Researcher: The target is a HicB family antitoxin from a type II toxin-antitoxin system of Hyphomicrobiales, with this sequence: MFYRYFATLQDDPDGGIIVTFDDVPEAITAGETREEALSNAREALALALRGILQAGRSLPQPVSSAGVPVALDADVAAKLALISAFRDSGITKSELARQLGKSENEARRLLDPDHPSKIGPLQDALRALGMEIEVAVRRAA

The starting design is a 72-residue minibinder: MREKLSKDEVKRELKELAKKNKAVRGAAEIFLNILSKKNPKKAREIFVERMKERSPEAFKELVKLIDRYVDQ

The predicted pose of the binder on its target:
Amino acid sequence: MFYRYFATLQDDPDGGIIVTFDDVPEAITAGETREEALSNAREALALALRGILQAGRSLPQPVSSAGVPVALDADVAAKLALISAFRDSGITKSELARQLGKSENEARRLLDPDHPSKIGPLQDALRALGMEIEVAVRRAA
Amino acid sequence: MREKLSKDEVKRELKELAKKNKAVRGAAEIFLNILSKKNPKKAREIFVERMKERSPEAFKELVKLIDRYVDQ
């Protein structure tokens, strides 16, 4: 899965810029300038995708390419990917902890959408689930 | 809930709803985030319309709460 979603930026007649995502209806925000709107878009996107997982729903597929591409921070994307892969695996948190050589509390934190984790541990957990991260870098929009 | 809510009142009610109902916690947090922006009115309107379109019964409670808010 590619953790890149496209934002639609629209001028608000009452001032500022409105940001929406076709693929993530919950991700809505605004900004005074283009730079602020895109910064707020990244925040709103991360918050919306986290909330989808907290509700027990699967992440929406990024099928639209209309608008401005918005990339999640790498650690955020890896966390979302790990939670999704864990749920698809059907194993327990205790089994993941055993595979990683970590405590159950450490595994719980890795799988907690509200707890930040470093990219290294997230990569290790994804590999234990048979998943690998590929990284692409592009010029910012 | 027919009476209008102030910004502070709707924030408190959204936080309580998010504690009670994990299915709408993320949506409630997004609306709180919209309220923190300088010009939130249009983003708020779009949010409400999108939540109505999704139509799970739990989201109807969230929309009713938001509809009582009066932007000050």
């Amino acid at each position: 899965m590619f953790y890149r979603y496209f934002a639609t930026l629209q001028d608000d007649p009452d001032g500022g810029i409105i940001v929406t995502f076709d693929d993530v209806p919950e991700a809505i925000t605004a900004g005074e300038t283009r730079e602020e709107a895109l910064s707020n878009a990244r925040e709103a996107l991360a918050l919306a995708l986290r909330g989808i997982l907290q509700a027990g729903r699967s992440l929406p597929q990024p099928v639209s390419s209309a608008g401005v591409p918005v990339a999640l921070d790498a650690d955020v994307a890896a966390k979302l990917a790990l939670i999704s892969a864990f749920r698809d695996s059907g194993i327990t948190k205790s089994e993941l902890a055993r595979q990683l050589g970590k405590s159950e509390n450490e595994a719980r934190r890795l799988l907690d959408p509200d707890h930040p984790s470093k990219i290294g541990p997230l990569q290790d957990a994804l590999r234990a689930l048979g998943m690998e991260i590929e990284v692409a870098v592009r010029r910012a929009a | 809930m027919r009476e209008k809510l102030s910004k502070d009142e709707v924030k408190r009610e959204l936080k309580e709803l998010a504690k009670k109902n994990k299915a709408v916690r993320g949506a409630a947090e997004i609306f709180l985030n919209i309220l923190s922006k300088k010009n939130p009115k249009k983003a708020r309107e779009i949010f409400v319309e999108r939540m109505k379109e999704r139509s799970p019964e739990a989201f109807k409670e969230l929309v009713k709460l938001i509809d009582r808010y009066v932007d000050q």

Where does it sit?

Modeller: Its second and third helices and the loop between them lie against the target. Binder Ile30, Ile34 and Phe47 cover a nonpolar patch formed by target Ile28, Leu47 and Ala48, while binder Lys37 and Arg54 pair with target Glu43 and Glu26, respectively. All structures and binding effects here are predicted rather than measured.

Researcher: What does E29R do, in helix 2?

Modeller: It gives a predicted gain and becomes the running best. Binder Glu29 forms a salt bridge with target Arg50, whereas the arginine pairs with target Asp114. Either charge finds a partner, so the longer side chain may simply reach a better-placed one.

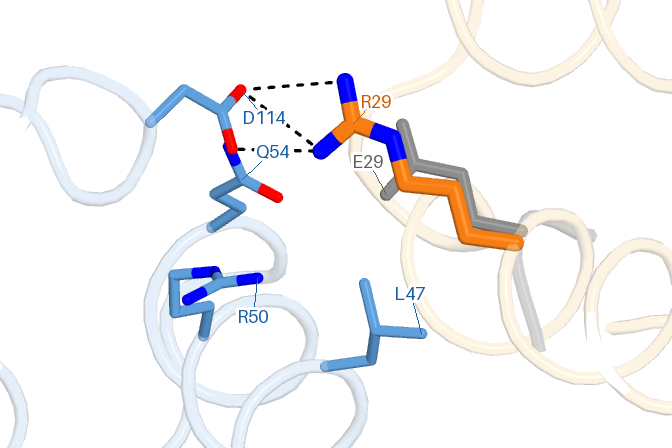
E29R, with the old side chain gray, the new one orange, and target Leu47, Arg50, Gln54 and Asp114 blue. These views use one predicted model apiece and draw its polar contacts as dashes; the discussion ignores those that don't recur across predictions.

Researcher: And K11I/N39K, in helix 1 and the loop after helix 2?

Modeller: Predicted binding is much weaker, with no reliable placement of the binder. Binder Lys11 has no lasting target contact, but Asn39 hydrogen-bonds to target Glu32. Lysine may fit that spot poorly despite its complementary charge, though this mutant cannot separate the changes.

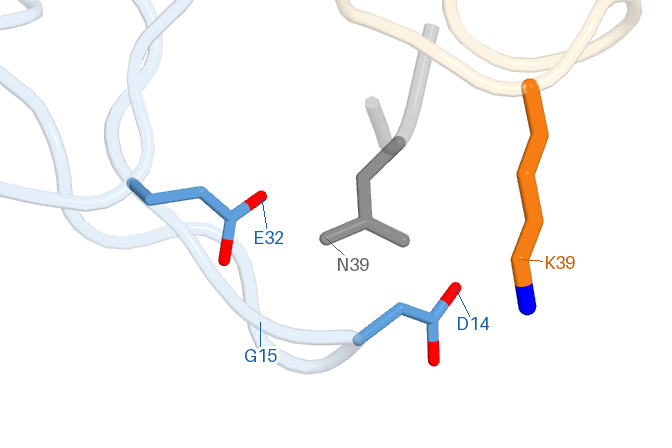
N39K, overlaid on the earlier pose, near target Asp14, Gly15 and Glu32.

Researcher: What about R50E, in the binder's helix 3?

Modeller: That is a large predicted loss. Binder Arg50 rests against target Thr20 and Pro25 and hydrogen-bonds to the Pro25 backbone. The mutant's pose is uncertain, but glutamate cannot donate that bond and is probably unwelcome on this acidic stretch.

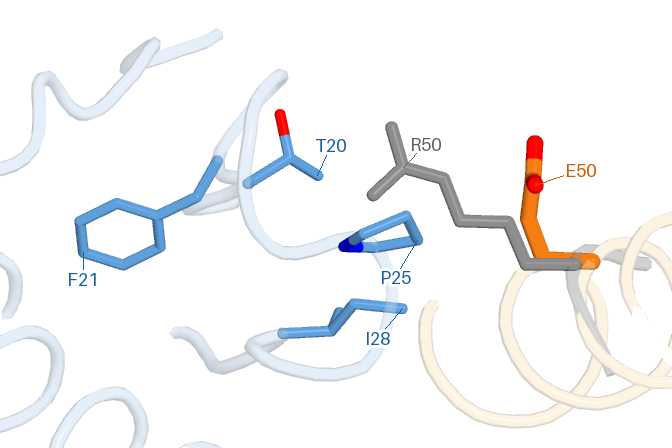
R50E, overlaid on the earlier pose, near target Thr20, Phe21, Pro25 and Ile28.

Researcher: How does G26S/R54E fare, in helices 2 and 3?

Modeller: It is far inferior by the score. Binder Gly26 grazes target Leu47 and Gly51, and serine presses against Gly51. At binder position 54, glutamate touches target Pro25 but gives up the salt bridge to Glu26. Losing that pair may outweigh relief from the nearby positive charge of target Arg57, although crowding by serine could also contribute.

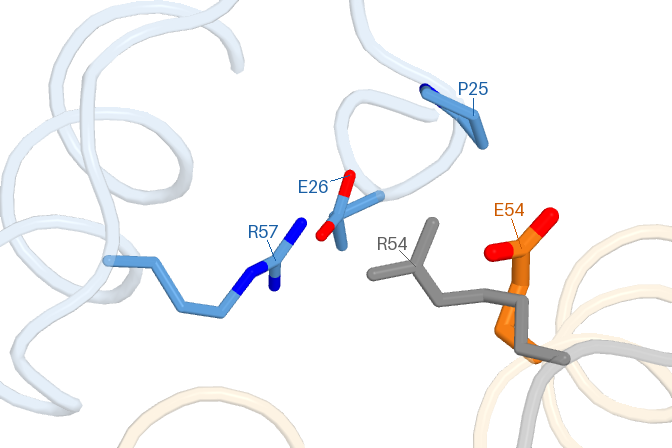
R54E beside target Pro25, Glu26 and Arg57.

Researcher: What happens with F47N, in helix 3?

Modeller: Predicted binding is far weaker. Binder Phe47 lies against target Ile28, and with asparagine no dependable pose emerges. A smaller, polar side chain presumably cannot replace the ring's hydrophobic packing.

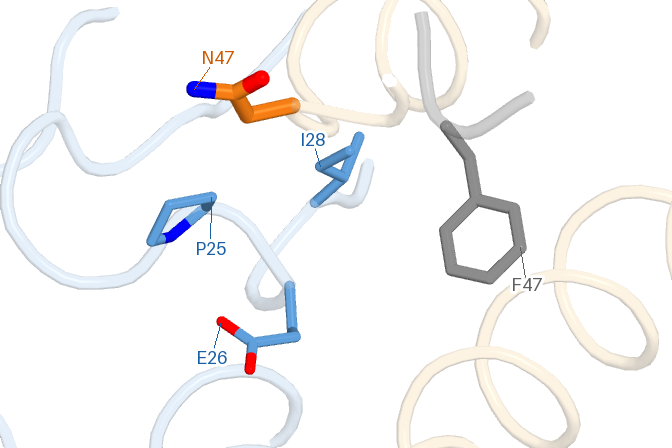
F47N, overlaid on the earlier pose, near target Pro25, Glu26 and Ile28.

Researcher: And K22P/R25E, around the start of helix 2?

Modeller: The pair brings a predicted loss. Binder Lys22 brushes target Gln54 and Ala55, while proline keeps no regular contact. Binder Arg25 only skims target Gln54 and Asp114, and glutamate there gains a salt bridge to target Arg50. However, binder Arg29 now also lies near that arginine, so repulsion may offset the new pair, or the proline may be responsible.

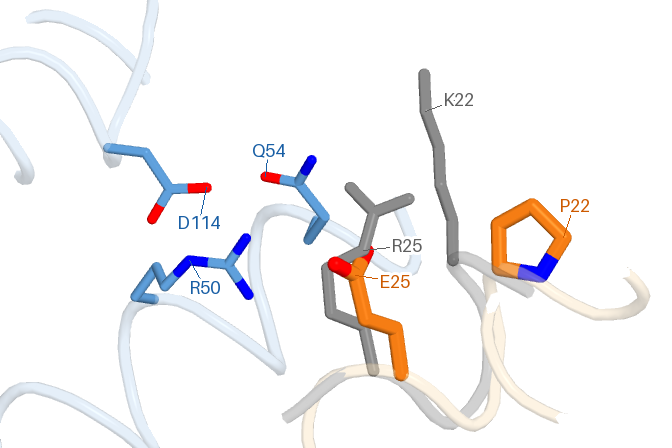
R25E and K22P with target Arg50, Gln54 and Asp114.

Researcher: What does M51D do, in helix 3?

Modeller: It causes a large predicted loss and leaves the pose unresolved. Binder Met51 makes only glancing contact with target Glu26. Aspartate might repel that glutamate or disturb the binder's own helix.

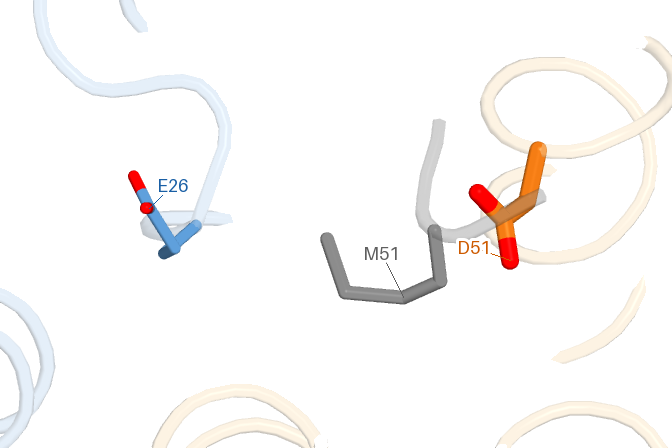
M51D beside target Glu26.

Researcher: What about I30V/I34L, both in helix 2?

Modeller: Predicted binding is stronger, and both changes join E29R in the running best. Binder Ile30 contacts target Glu26, Ala44, Leu47 and Ala48, and the smaller valine keeps Leu47 and Ala48. At binder position 34, contact moves from target Ile28 to Thr29. Elsewhere, binder Arg50 gains a hydrogen bond to the backbone of target Phe21 and packing with Ile28, while binder Lys42 leaves target Asp12. Together, the reshaped hydrophobic side chains may seat the helices better.

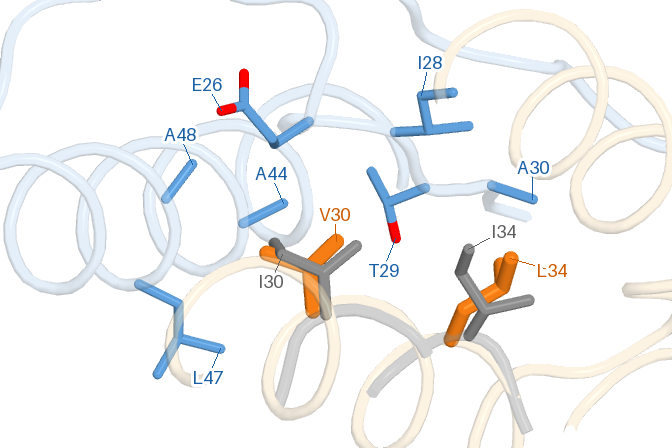
I30V and I34L among target Glu26, Ile28, Thr29, Ala44, Leu47 and Ala48.

Researcher: How does K22P/K37I fare, in the loops flanking helix 2?

Modeller: By the score, it is far inferior. Binder Lys37 hydrogen-bonds to target Asn40 and pairs with Glu43, whereas isoleucine can do neither and just grazes target Asp12 and Ala30. The proline loses Lys22's light contacts. The binder also shifts, taking its Val30 off target Leu47 and Ala48. Either change could drive this.

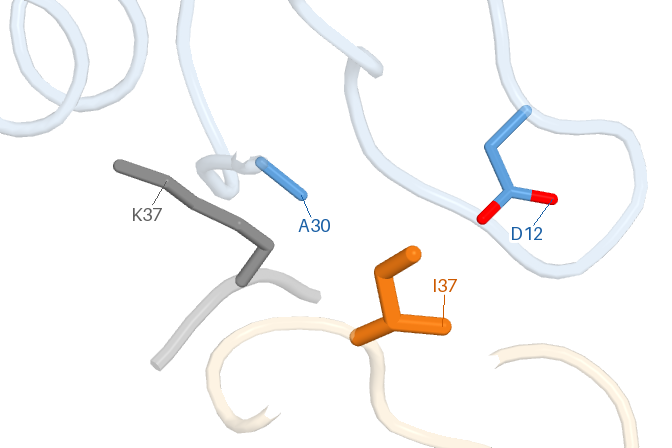
K37I near target Asp12 and Ala30, with the old binder overlaid on the new pose.

Researcher: And K22P by itself?

Modeller: It too gives a large predicted loss. Lysine and proline both sit lightly on the target helix around Gly51 and Gln54, but the pose moves: binder Val30 and Asn33 leave target Leu47, and binder Lys37 loses target Glu43. Proline's constrained backbone may redirect the approach to helix 2. The preceding loss therefore cannot be pinned on K37I.

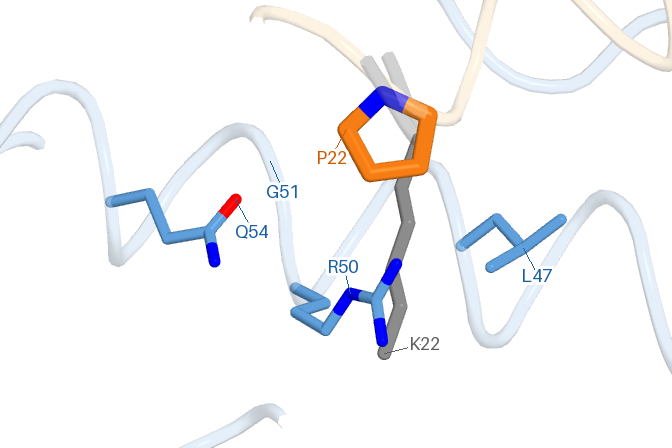
K22P near target Leu47, Arg50, Gly51 and Gln54, with the old binder overlaid on the new pose.

Researcher: What happens with K11I/K38P, in helix 1 and the loop after helix 2?

Modeller: Predicted binding is essentially unchanged, so neither change is kept. Binder position 11 stays out of the interface. Proline at 38 still rests against target Glu32 without lysine's salt bridge, suggesting that this bridge is dispensable. The tolerance of K11I here also points toward N39K as the cause of their earlier joint loss.

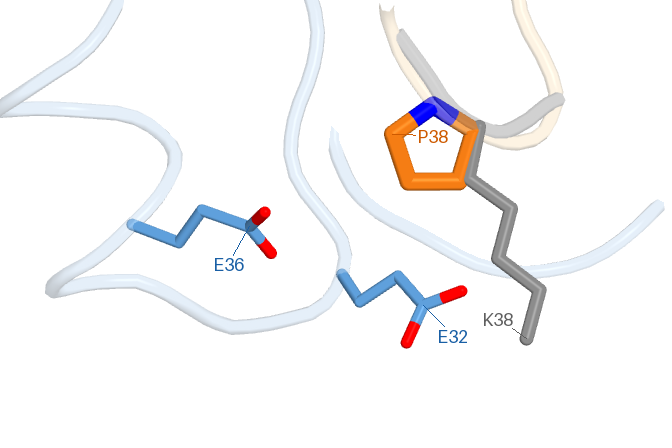
K38P beside target Glu32 and Glu36.

Researcher: What does P56G do, in helix 4?

Modeller: Predicted binding becomes much weaker. Neither residue keeps contact with the target, so local contacts do not explain it. Farther away, binder Lys37 and Lys38 lose their bridges to target Glu43 and Glu32, though Lys38 finds target Asp12. Flexible glycine may loosen the arrangement of the helices.

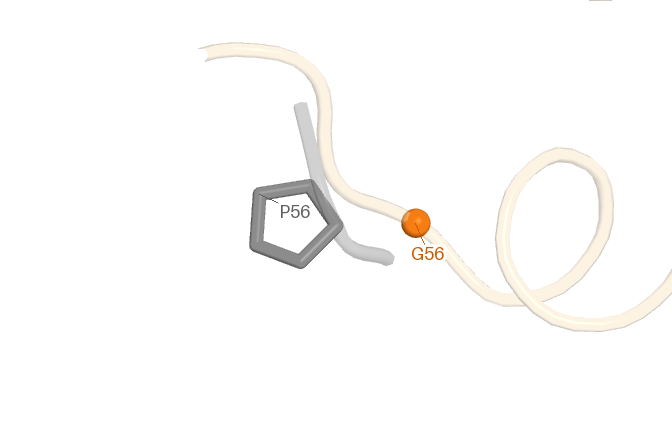
P56G, with the old binder overlaid on the new pose and no target residue near enough to draw.

Researcher: And I46M, in helix 3?

Modeller: The predicted loss is large. Binder Ile46 sits against Ile18 on a target strand, and methionine does not hold that contact. The binder shifts, again losing the bridges to target Glu43 and Glu32. A compact, branched side chain seems to brace this spot better than a flexible one.

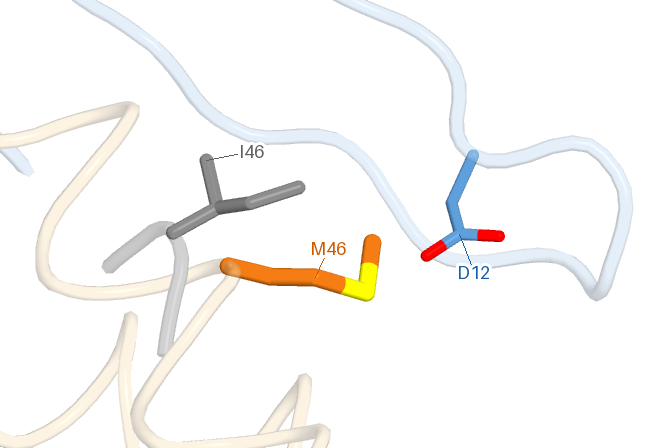
I46M near target Asp12, with the old binder overlaid on the new pose.

Researcher: What about R50W, in the same helix?

Modeller: This mutant is far inferior by the score. In the running best, binder Arg50 lies across target Thr20, Pro25 and Ile28, bonds to the Phe21 backbone and pairs with Asp22. Tryptophan contacts target Pro25 and Glu26 but makes neither polar link. Taken with R50E, this suggests that the site favors arginine's combination of reach, positive charge and hydrogen bonding.

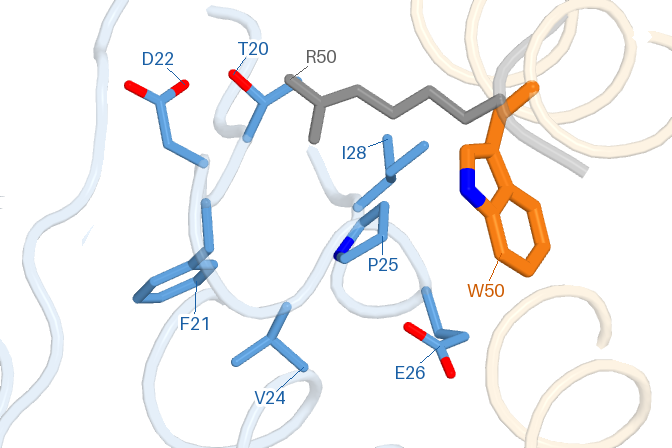
R50W among target Thr20, Phe21, Asp22, Pro25, Glu26 and Ile28.

Researcher: How does K4N/K37I fare, with one change near the N terminus?

Modeller: It shows a large predicted loss, and its placement is uncertain. Binder Lys4 has no persistent target contact, so removing Lys37's links to target Asn40 and Glu43 is the likelier cause, though K37I is not isolated here.

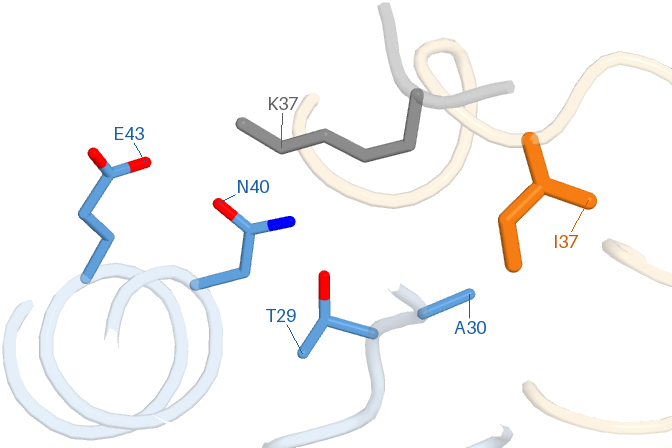
K37I, overlaid on the earlier pose, near target Thr29, Ala30, Asn40 and Glu43.

Researcher: And R25A/F59V, in helices 2 and 4?

Modeller: Predicted binding is far weaker, without a trustworthy pose. Binder Arg25 only brushes target Gln54 and Asp114, as binder Phe59 does target Glu26. Such light contacts explain little, but the ring might support the binder's own core.

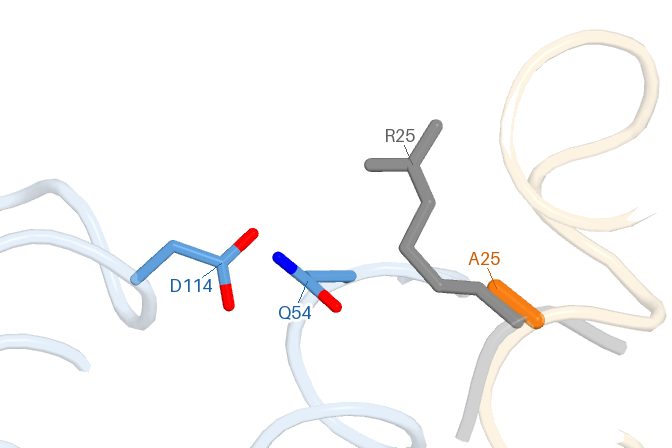
R25A, overlaid on the earlier pose, near target Gln54 and Asp114.

Researcher: What happens with K22R/K42L, before helix 2 and in helix 3?

Modeller: The result is a large predicted loss, with no settled pose. Arginine preserves the charge at binder position 22, on the edge of the site. Leucine removes the charge of binder Lys42, which lies against target Ile18. That seems the greater disturbance on an acidic surface, but the effects cannot be separated.

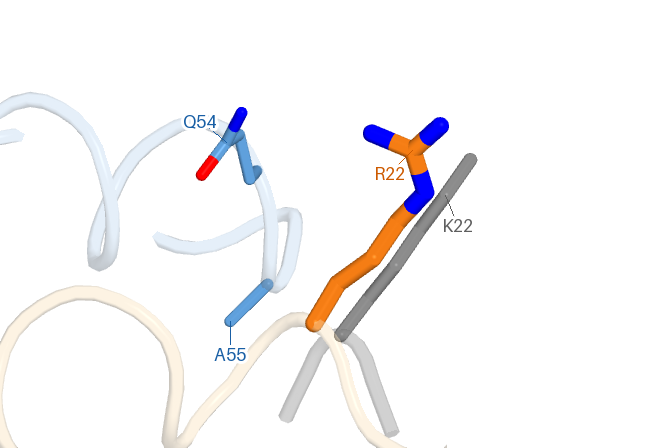
K22R, overlaid on the earlier pose, near target Gln54 and Ala55.

Researcher: What about A23F/K38H, in the loops flanking helix 2?

Modeller: It is inferior by the score. Binder Ala23 hardly reaches target Ala55, whereas phenylalanine contacts target Glu26, Ala48, Gly51 and Ile52. Histidine at binder position 38 meets target Asp14 instead of pairing with Glu32. These contacts belong to a different pose, so the extra hydrophobic packing may come at the expense of the original fit.

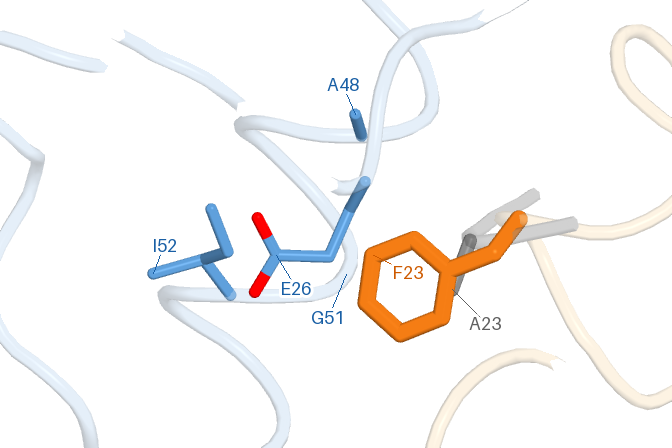
A23F near target Glu26, Ala48, Gly51 and Ile52, with the old binder overlaid on the new pose.

Researcher: Which design is best overall?

Modeller: E29R/I30V/I34L, whose predicted binding is much stronger than the starting design's and whose interface is confidently modelled. Its sequence is: MREKLSKDEVKRELKELAKKNKAVRGAARVFLNLLSKKNPKKAREIFVERMKERSPEAFKELVKLIDRYVDQ

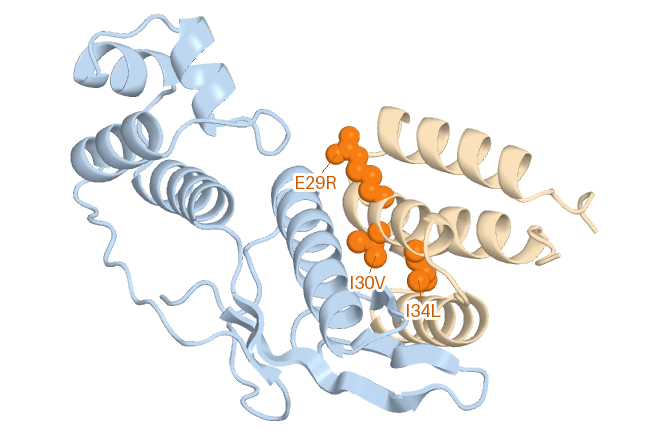
The final complex, with the target pale blue, the binder pale orange and side chains that differ from the start as orange spheres.

Researcher: What does this target want from a binder?

Modeller: The predictions favor a closely fitted hydrophobic center: binder Val30 on target Leu47 and Ala48 together with Leu34 on Thr29, branched Ile46 on Ile18, and aromatic Phe47 on Ile28, with Met51 beside target Pro25 and Glu26. Around it, they favor long, positive side chains facing target acids: binder Arg29 with Asp114, Lys37 with Glu43, Arg54 with Glu26, and Arg50 with Asp22 and the neighboring backbone. The evidence for Lys37 and Arg54 comes only from paired changes, and Lys38's charge appears optional.

They disfavor acids at binder positions 50 and 51, and probably 54, as well as tryptophan at 50, a small polar residue at 47 and methionine at 46. They also argue against introducing proline at 22 or glycine at 56, where residues with little or no target contact appear to keep the interface aligned.